The surface our binder covers is largely made of strands and loops, with a short hydrophobic stretch bordered by arginines and lysines. It belongs to an RNA-binding S4 domain-containing protein from a Rhodobiaceae bacterium, and against it we have a 71-residue minibinder that makes contact through two helices.

The target sequence: MLTTTDALAETISAQRVDLWLWHARFAPTRTRASAFVREGRVRINKVKAKRASALVRIGDVITFASPRDVRVIRVEAISDRRLGAPAAAELYTEVGESIPQHN

The starting binder: HHHEEEIEEELRLIRRLIRWFRRMIRLNRRRLERARREGESEREVRRYERIIRIYEEWLEDEEEEERALSQ

Folding the sequences together gives this model.
């Protein structure tokens, strides 16, 4: 259930989008994550994130534009540190993939 | 003048982003044409179409902002 984890993490109810992207391994460094946001390649709930300090919360949908793909992801959790790849993948779920969930 | 410097910097970033989106749209249109020609799955074709649609919407947003800031 979300309630216990979210309640215990009340001190981290929101996080800067550049930190979250870096923690979830969407960018190789914090500086690159900040640059992606400032370059206009990140939207939070369809609104362009104009500052790297824009906040994300659990349930927000982030769209991230890269040269080869567009990632549409829902924030499932917020970490206080950069995670390894298996753990980072648990911070989000893919949204709007072409594959139906009832495969 | 601080505001003018900020506006000029914003315009440079917007124009760079406009060029980037145009390039990405062209790239993905070529990928889409190839995918259709080579008979890739409907899923892959829809993926390229989705990418193009998203970038076209974002490009339009940036072009509107550029016009607004250039006035």
């Amino acid at each position: 259930m979300l309630t216990t984890t979210d309640a215990l993490a009340e001190t981290i109810s929101a996080q800067r989008v550049d930190l979250w992207l870096w923690h979830a391994r969407f960018a190789p460094t914090r500086t690159r994550a900040s640059a992606f946001v400032r370059e206009g390649r990140v939207r939070i709930n369809k609104v362009k994130a104009k500052r790297a300090s824009a906040l994300v919360r659990i349930g927000d949908v982030i769209t991230f534009a890269s040269p080869r793909d567009v990632r549409v992801i829902r924030v499932e959790a917020i970490s206080d540190r950069r995670l390894g790849a298996p753990a980072a993948a648990e911070l989000y779920t893919e949204v709007g993939e072409s594959i139906p969930q009832h495969n | 003048h601080h505001h003018e410097e900020e506006i000029e910097e914003e315009l440079r970033l917007i124009r760079r982003l406009i060029r980037w989106f145009r390039r990405m749209i062209r790239l993905n249109r070529r990928r889409l044409e190839r995918a259709r020609r080579e008979g890739e799955s409907e899923r892959e074709v829809r993926r390229y179409e989705r990418i193009i649609r998203i970038y076209e919407e974002w490009l339009e947003d940036e072009e509107e902002e550029e016009r607004a800031l250039s006035q």

Every structure and every effect on binding here is computed rather than measured. Each round applies its substitutions to the working design, the best so far, and is compared with it.

## Round 1

We begin with L17N/I54F/D61W. The binder's L17, on the first helix, rests against target E39 and G40. On the second helix, I54 sits on target V70, and D61 forms a salt bridge with target R43.

This variant is predicted to be a weaker binder than the working design. It has no reliable pose, so we can only infer a reason: it gives up a charge pair and alters hydrophobic packing on both helices.

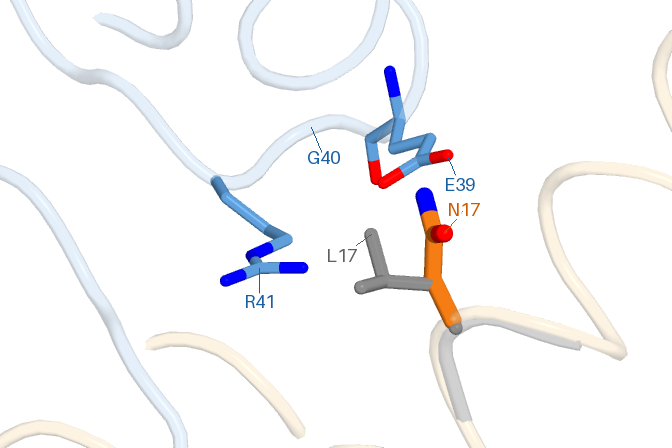
L17N laid onto the earlier pose near target E39, G40 and R41, with the old side chain gray, the new one orange and target residues blue. In every panel, a dashed line is a polar contact in that particular model; only those that persist from model to model count as bonds in the text.

## Round 2

Next comes R43M/I54V/E62T, all on the second helix. The binder's own R43 grazes target I99, I54 meets target V70, and E62 pairs with target K48.

Scored against the target, the variant shows a predicted loss in affinity. Its placement is uncertain, but threonine cannot supply the charge that K48 paired with, and valine may reach V70 less well.

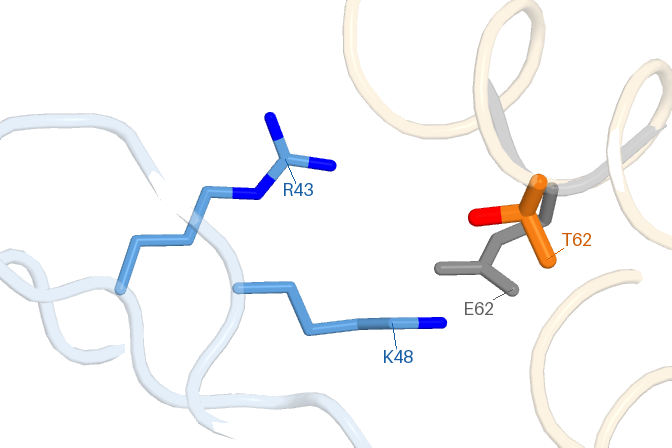
E62T overlaid on the earlier pose, beside target R43 and K48.

## Round 3

Now take R43I/R50Q/E65F. Binder R43 brushes target I99, and R50 lightly touches target V70, V72, V95 and G96. E65 forms salt bridges with target K48 and K50.

In silico, these substitutions should lower affinity. No convincing pose emerges. One plausible cost is offering those lysines a phenyl ring in place of a carboxylate.

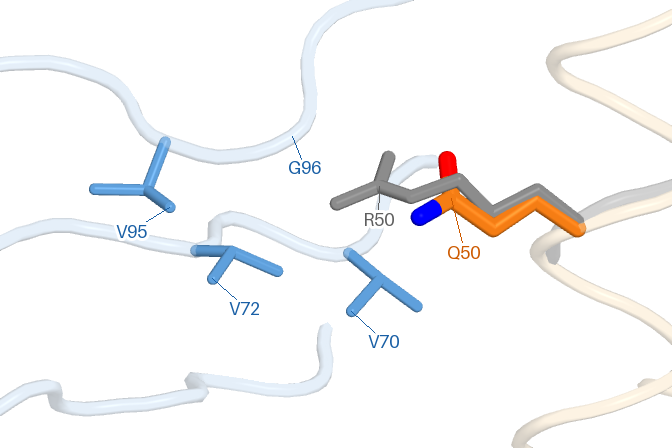
R50Q superimposed on the earlier pose, with target V70, V72, V95 and G96.

## Round 4

In L27M/E62R/E65K, binder L27, on the first helix, has no lasting target contact, while E62 and E65 face the target's lysines.

Following these changes, the binder is expected to bind more weakly. It cannot be placed with confidence, but the chemistry suggests that attraction to K48 and K50 has become repulsion.

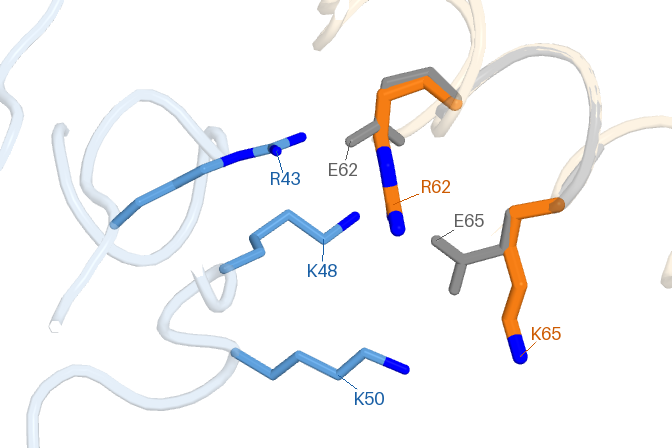
E62R and E65K laid onto the earlier pose, near target R43, K48 and K50.

## Round 5

L17F/D61A changes the leucine lying against target E39 and G40, and the aspartate paired with target R43.

In this model, the pair appears to leave the binder worse at binding, and without a dependable pose. Alanine cannot form the salt bridge, and phenylalanine may crowd the target backbone. We cannot separate the two effects.

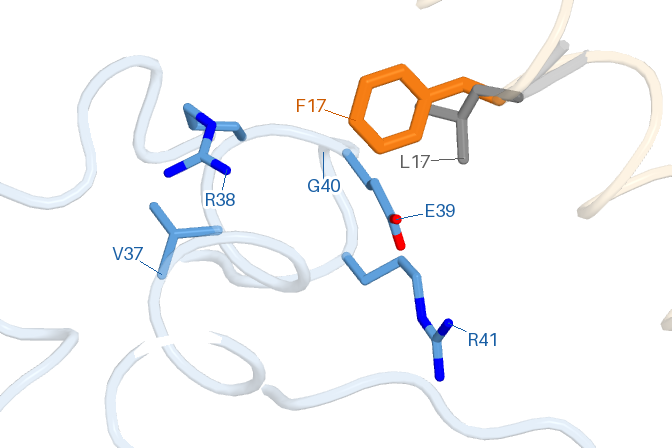
L17F overlaid on the earlier pose, along target V37 to R41.

## Round 6

Here we have H3S/R47Y. Binder H3 lies in a loop with no persistent target contact. R47, on the second helix, hydrogen-bonds to the backbone of target R68.

Carrying these substitutions, the binder forms a stronger predicted interaction than the working design. S3 also stays clear of the target, but Y47 lies against S98 and I99, and binder R50 gains a hydrogen bond to the backbone of target E97. This grip on the target's tail may explain the gain, though neither substitution is tested alone. Both are carried forward.

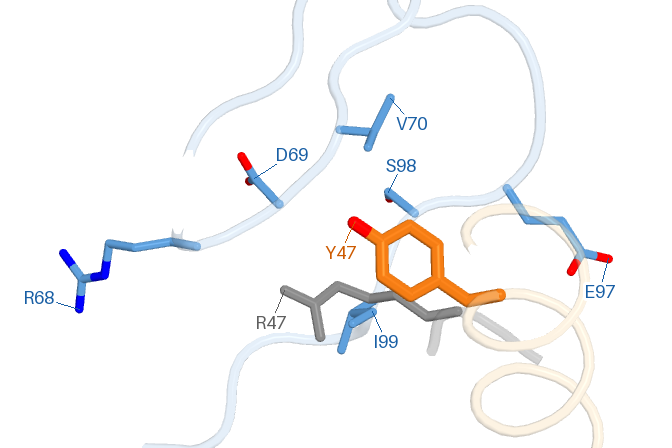
R47Y among target R68, D69, V70, E97, S98 and I99.

## Round 7

Consider W20I/I51Y/W58Q. Binder W20, on the first helix, covers target R41, A65, S66 and P67. On the second, I51 touches target V70, and W58 spans target R41, R43, T63 and A65.

The variant is predicted to be a far weaker binder, with no trustworthy pose. Tryptophan offers a broad face to arginines and small residues alike, and smaller replacements probably leave much of this patch uncovered.

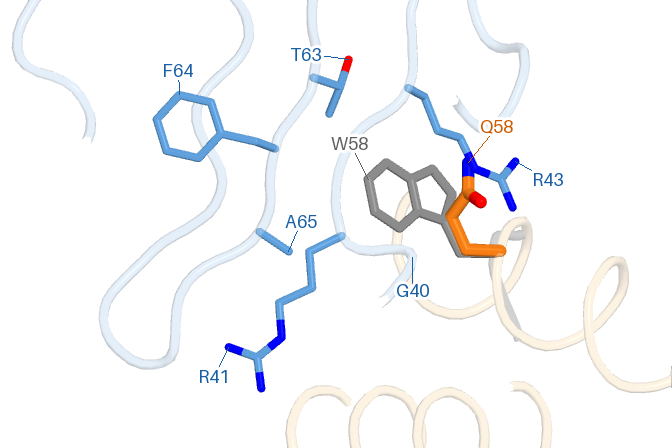
W58Q superimposed on the earlier pose, with target G40, R41, R43 and T63 to A65.

## Round 8

R43T/E44D/Y47I changes residues facing the target's tail. Binder R43 now rests on target P100, E44 skims I99 and H102, and Y47 meets S98 and I99.

The computed result is a loss in affinity. With the pose unresolved, we can only suggest that these shorter side chains keep less of the tail contact.

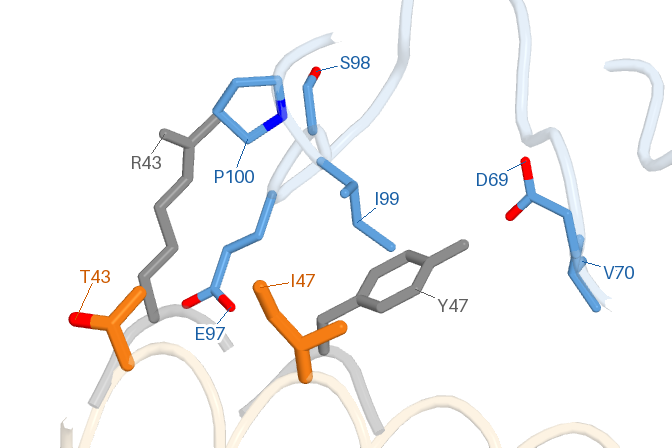
Y47I and R43T near target D69, V70 and E97 to P100.

## Round 9

In Y47H/R50F, we replace the tyrosine on target S98 and I99, and the arginine bonded to the backbone of target E97.

In silico, this should leave affinity about the same. H47 hydrogen-bonds to target D69, while F50 nestles among V70, V72, S98, I99 and P100. The new contacts seem to offset the old ones, and the working design stays as it is.

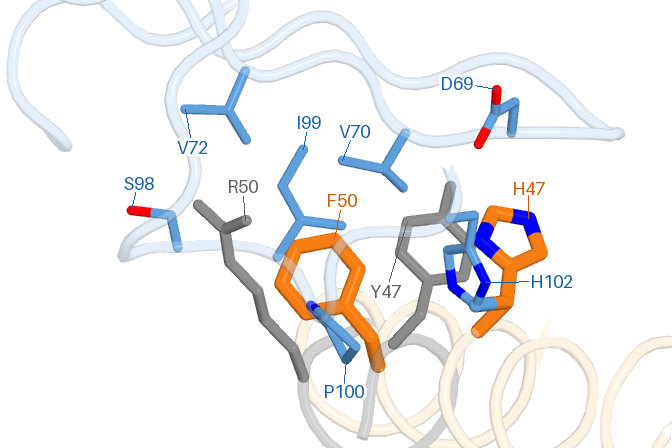
R50F and Y47H with target D69, V70, V72, S98 to P100 and H102.

## Round 10

D61G/E65H replaces the binder's acidic partners for target R43, K48 and K50.

Following these substitutions, the binder is expected to bind far more weakly, and its position is unclear. Neither replacement carries a negative charge to meet this basic patch, and glycine may also loosen the helix.

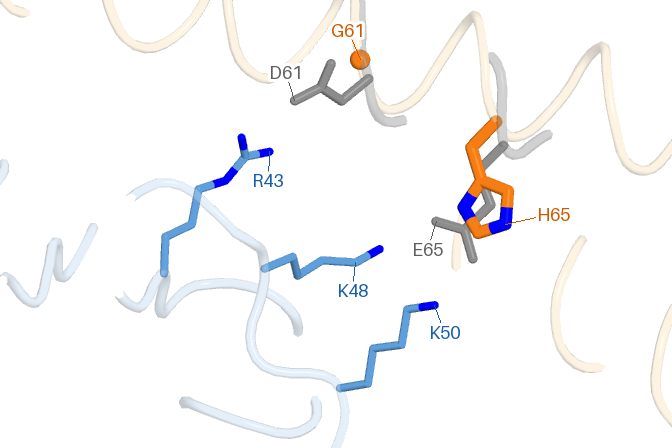
E65H and D61G beside target R43, K48 and K50.

## Round 11

We turn to M24E/E44Q. Binder M24, on the first helix, now only grazes target P67, and E44 makes glancing contact with target I99 and H102.

In this model, the binder appears much worse at binding, with no reliable pose. Such light contacts do not explain so large a drop, though a charge beside the nonpolar ring of P67 could be costly.

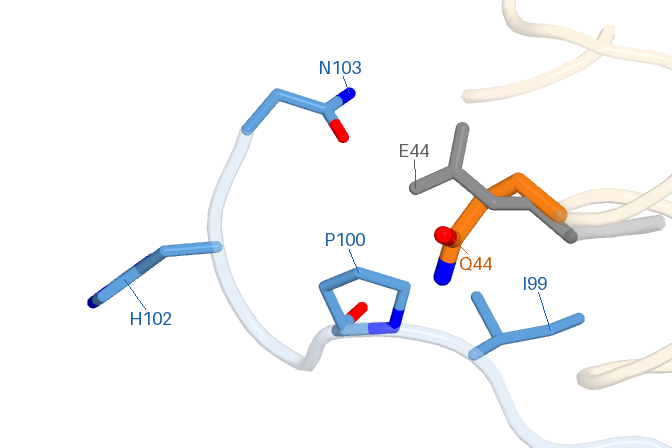
E44Q near target I99, P100, H102 and N103.

## Round 12

In I14T/W20N/E60R, binder I14 and E60 have no regular target contact, whereas W20 lies across target R41 and A65 through P67.

The predicted interaction is weaker than that of the working design, and the pose is uncertain. Asparagine probably cannot replace the tryptophan's surface, although the other substitutions might disturb the binder's own fold.

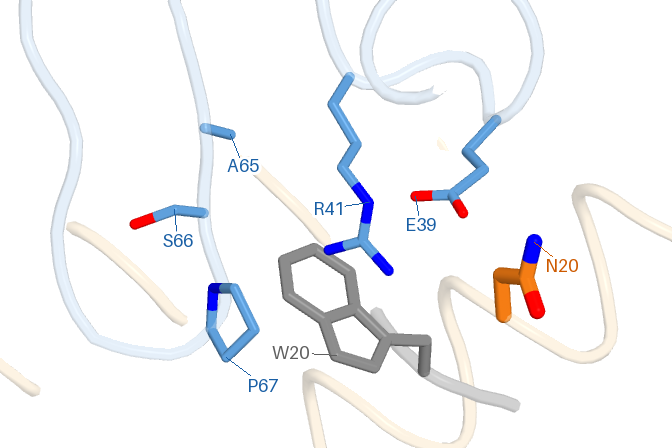
W20N with target E39, R41, A65, S66 and P67.

## Round 13

R50F/W58H changes the arginine bonded to target E97 and the tryptophan spanning target R41, R43, T63 and A65.

This variant is predicted to be a far weaker binder, and it finds no clear pose. R50F was tolerated alongside Y47H, so suspicion falls on W58H: histidine is aromatic, but smaller and more polar.

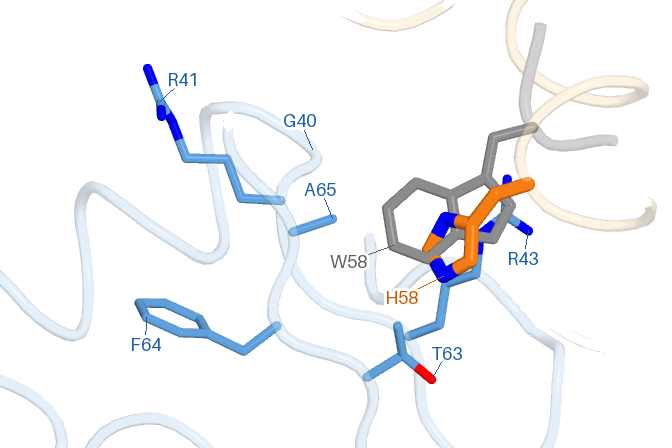
W58H with target G40, R41, R43 and T63 to A65.

## Round 14

Now look at L17A/M24A/Y47R. Binder L17 sits on target G40, M24 brushes P67, and Y47 lies against S98 and I99.

Scored against the target, the variant shows a large predicted gain in affinity. The pose shifts. A17 just touches target E39, A24 just touches P67, and the restored R47 forms a salt bridge with D69. Binder R50 loses its bond to target E97, but R16 now pairs with target E39, F21 settles on G40, and L27 on P67.

Smaller side chains may let the first helix seat better, although the individual contributions are not isolated. This becomes the working design.

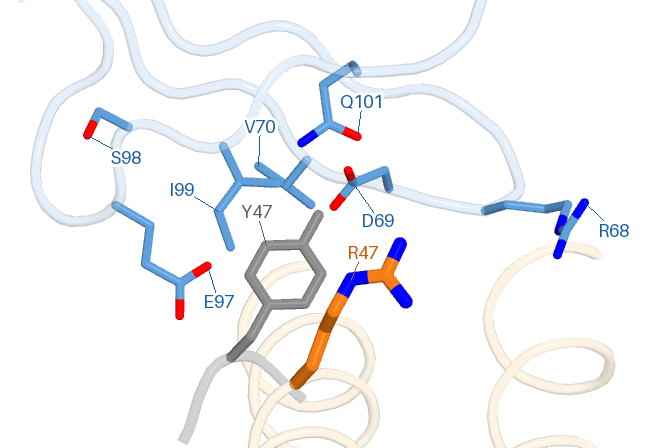
Y47R among target R68 to V70, E97 to I99 and Q101.

## Round 15

N28W/R31Y lies on the first helix. Binder N28 hydrogen-bonds to the backbone of target P67. R31 rests against target R68, despite their like charges, and bonds to its backbone.

In silico, these changes should lower affinity sharply. W28 keeps the backbone bond, but Y31 has no stable contact, and binder F21 and L27 lose their packing. A new salt bridge from binder R43 to target E97 apparently cannot make up for the loosened first helix.

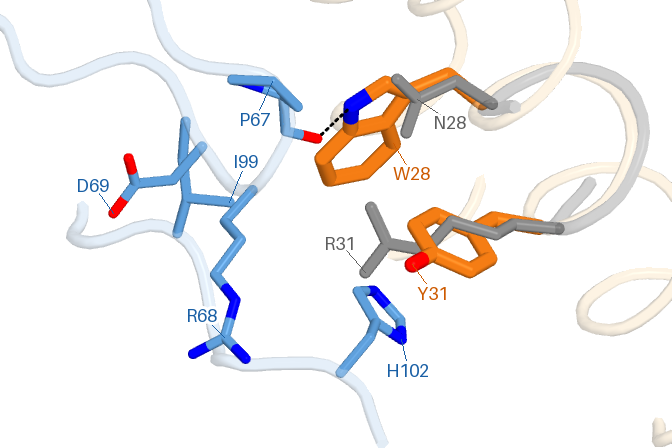
N28W and R31Y near target P67, R68, D69, I99 and H102.

## Round 16

In A17H/N28L/R47E, binder A17 skims target E39, N28 bonds to the P67 backbone, and R47 pairs with D69.

The binder is then expected to bind far more weakly. H17 hydrogen-bonds to the backbone of target R38, E39 and G40, and L28 leans on R68. But E47 puts a negative charge beside D69, and binder R16, F21 and R31 lose their salt bridge, packing and backbone bond, respectively. Repulsion and a displaced first helix probably both contribute.

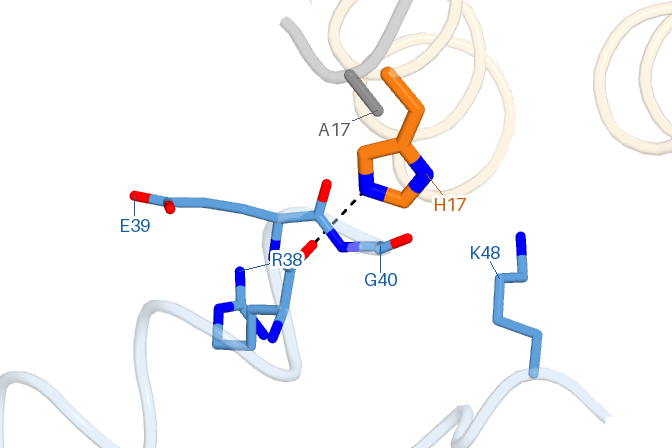
A17H with target R38, E39, G40 and K48.

## Round 17

With L13Y/E65K, we change a first-helix leucine touching target R38, and the glutamate paired with target K48 and K50.

In this model, the binder comes out much worse at binding. Y13 hydrogen-bonds to R38 and lies against R38 and E39, and binder E9 gains a salt bridge to R38. K65, however, makes no lasting contact. Losing the lysine pairing likely outweighs those additions, consistent with the other variants at this position.

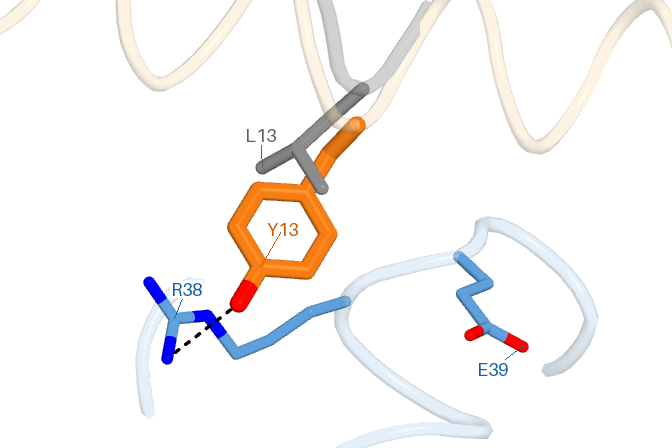
L13Y beside target R38 and E39.

## Round 18

F21Y/A24E changes the binder's phenylalanine on target G40 and its alanine grazing target P67.

Carrying these substitutions, the binder forms a far weaker predicted interaction. Y21 hydrogen-bonds to the G40 backbone and E24 presses on P67. Meanwhile, binder L27 leaves P67, R31 loses its bond to R68, and I51 leaves V70. As in round 11, glutamate at position 24 may fit poorly, though it never appears alone.

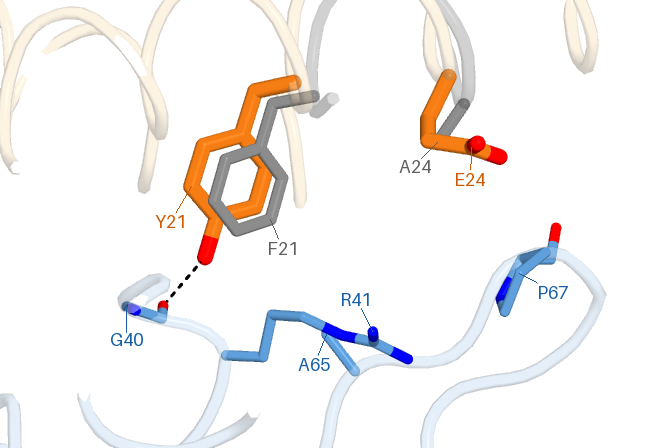
F21Y and A24E with target G40, R41, A65 and P67.

## What the target wants

The best design comes from round 14. It differs from the start by H3S/L17A/M24A, with position 47 back to arginine. It is predicted to bind far better than the start, through a confidently modelled interface.

Its sequence: HHSEEEIEEELRLIRRAIRWFRRAIRLNRRRLERARREGESEREVRRYERIIRIYEEWLEDEEEEERALSQ

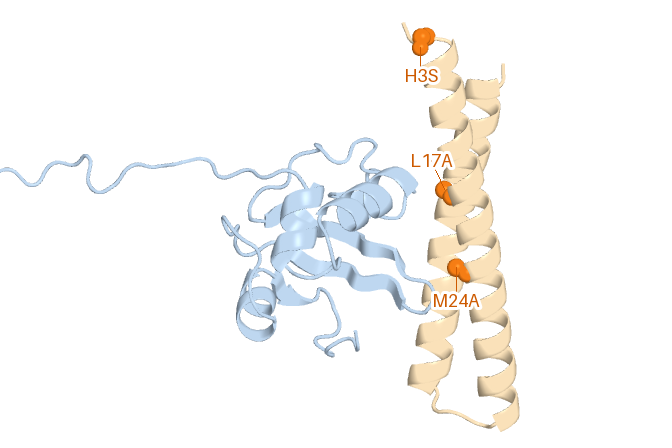
The final complex, with the target pale blue, the binder pale orange and side chains that differ from the start as orange spheres.

The predictions favor a center built on large aromatics: binder W20 and W58 over the target patch around R41 and A65, with Y55 packing on A65 and V70 and bonding to the nearby backbone. Around them, hydrophobic I51 and I54 cover target V70, F21 covers G40, L27 covers P67, and L13 meets R38.

At the edges, they favor matched charges. Binder D61, E62 and E65 answer target R43, K48 and K50, while binder R16 and R47 answer target E39 and D69. Binder N28 and R31 add hydrogen bonds to the backbone of the P67–R68 loop.

Finally, they favor alanine at binder positions 17 and 24, alongside R47. Since substitutions always come in groups, the cautions are inferences: avoid shrinking the tryptophans, removing or reversing the acidic cluster, placing glutamate at 24 or 47, or adding bulk to the first helix for a local contact that costs its neighbors theirs.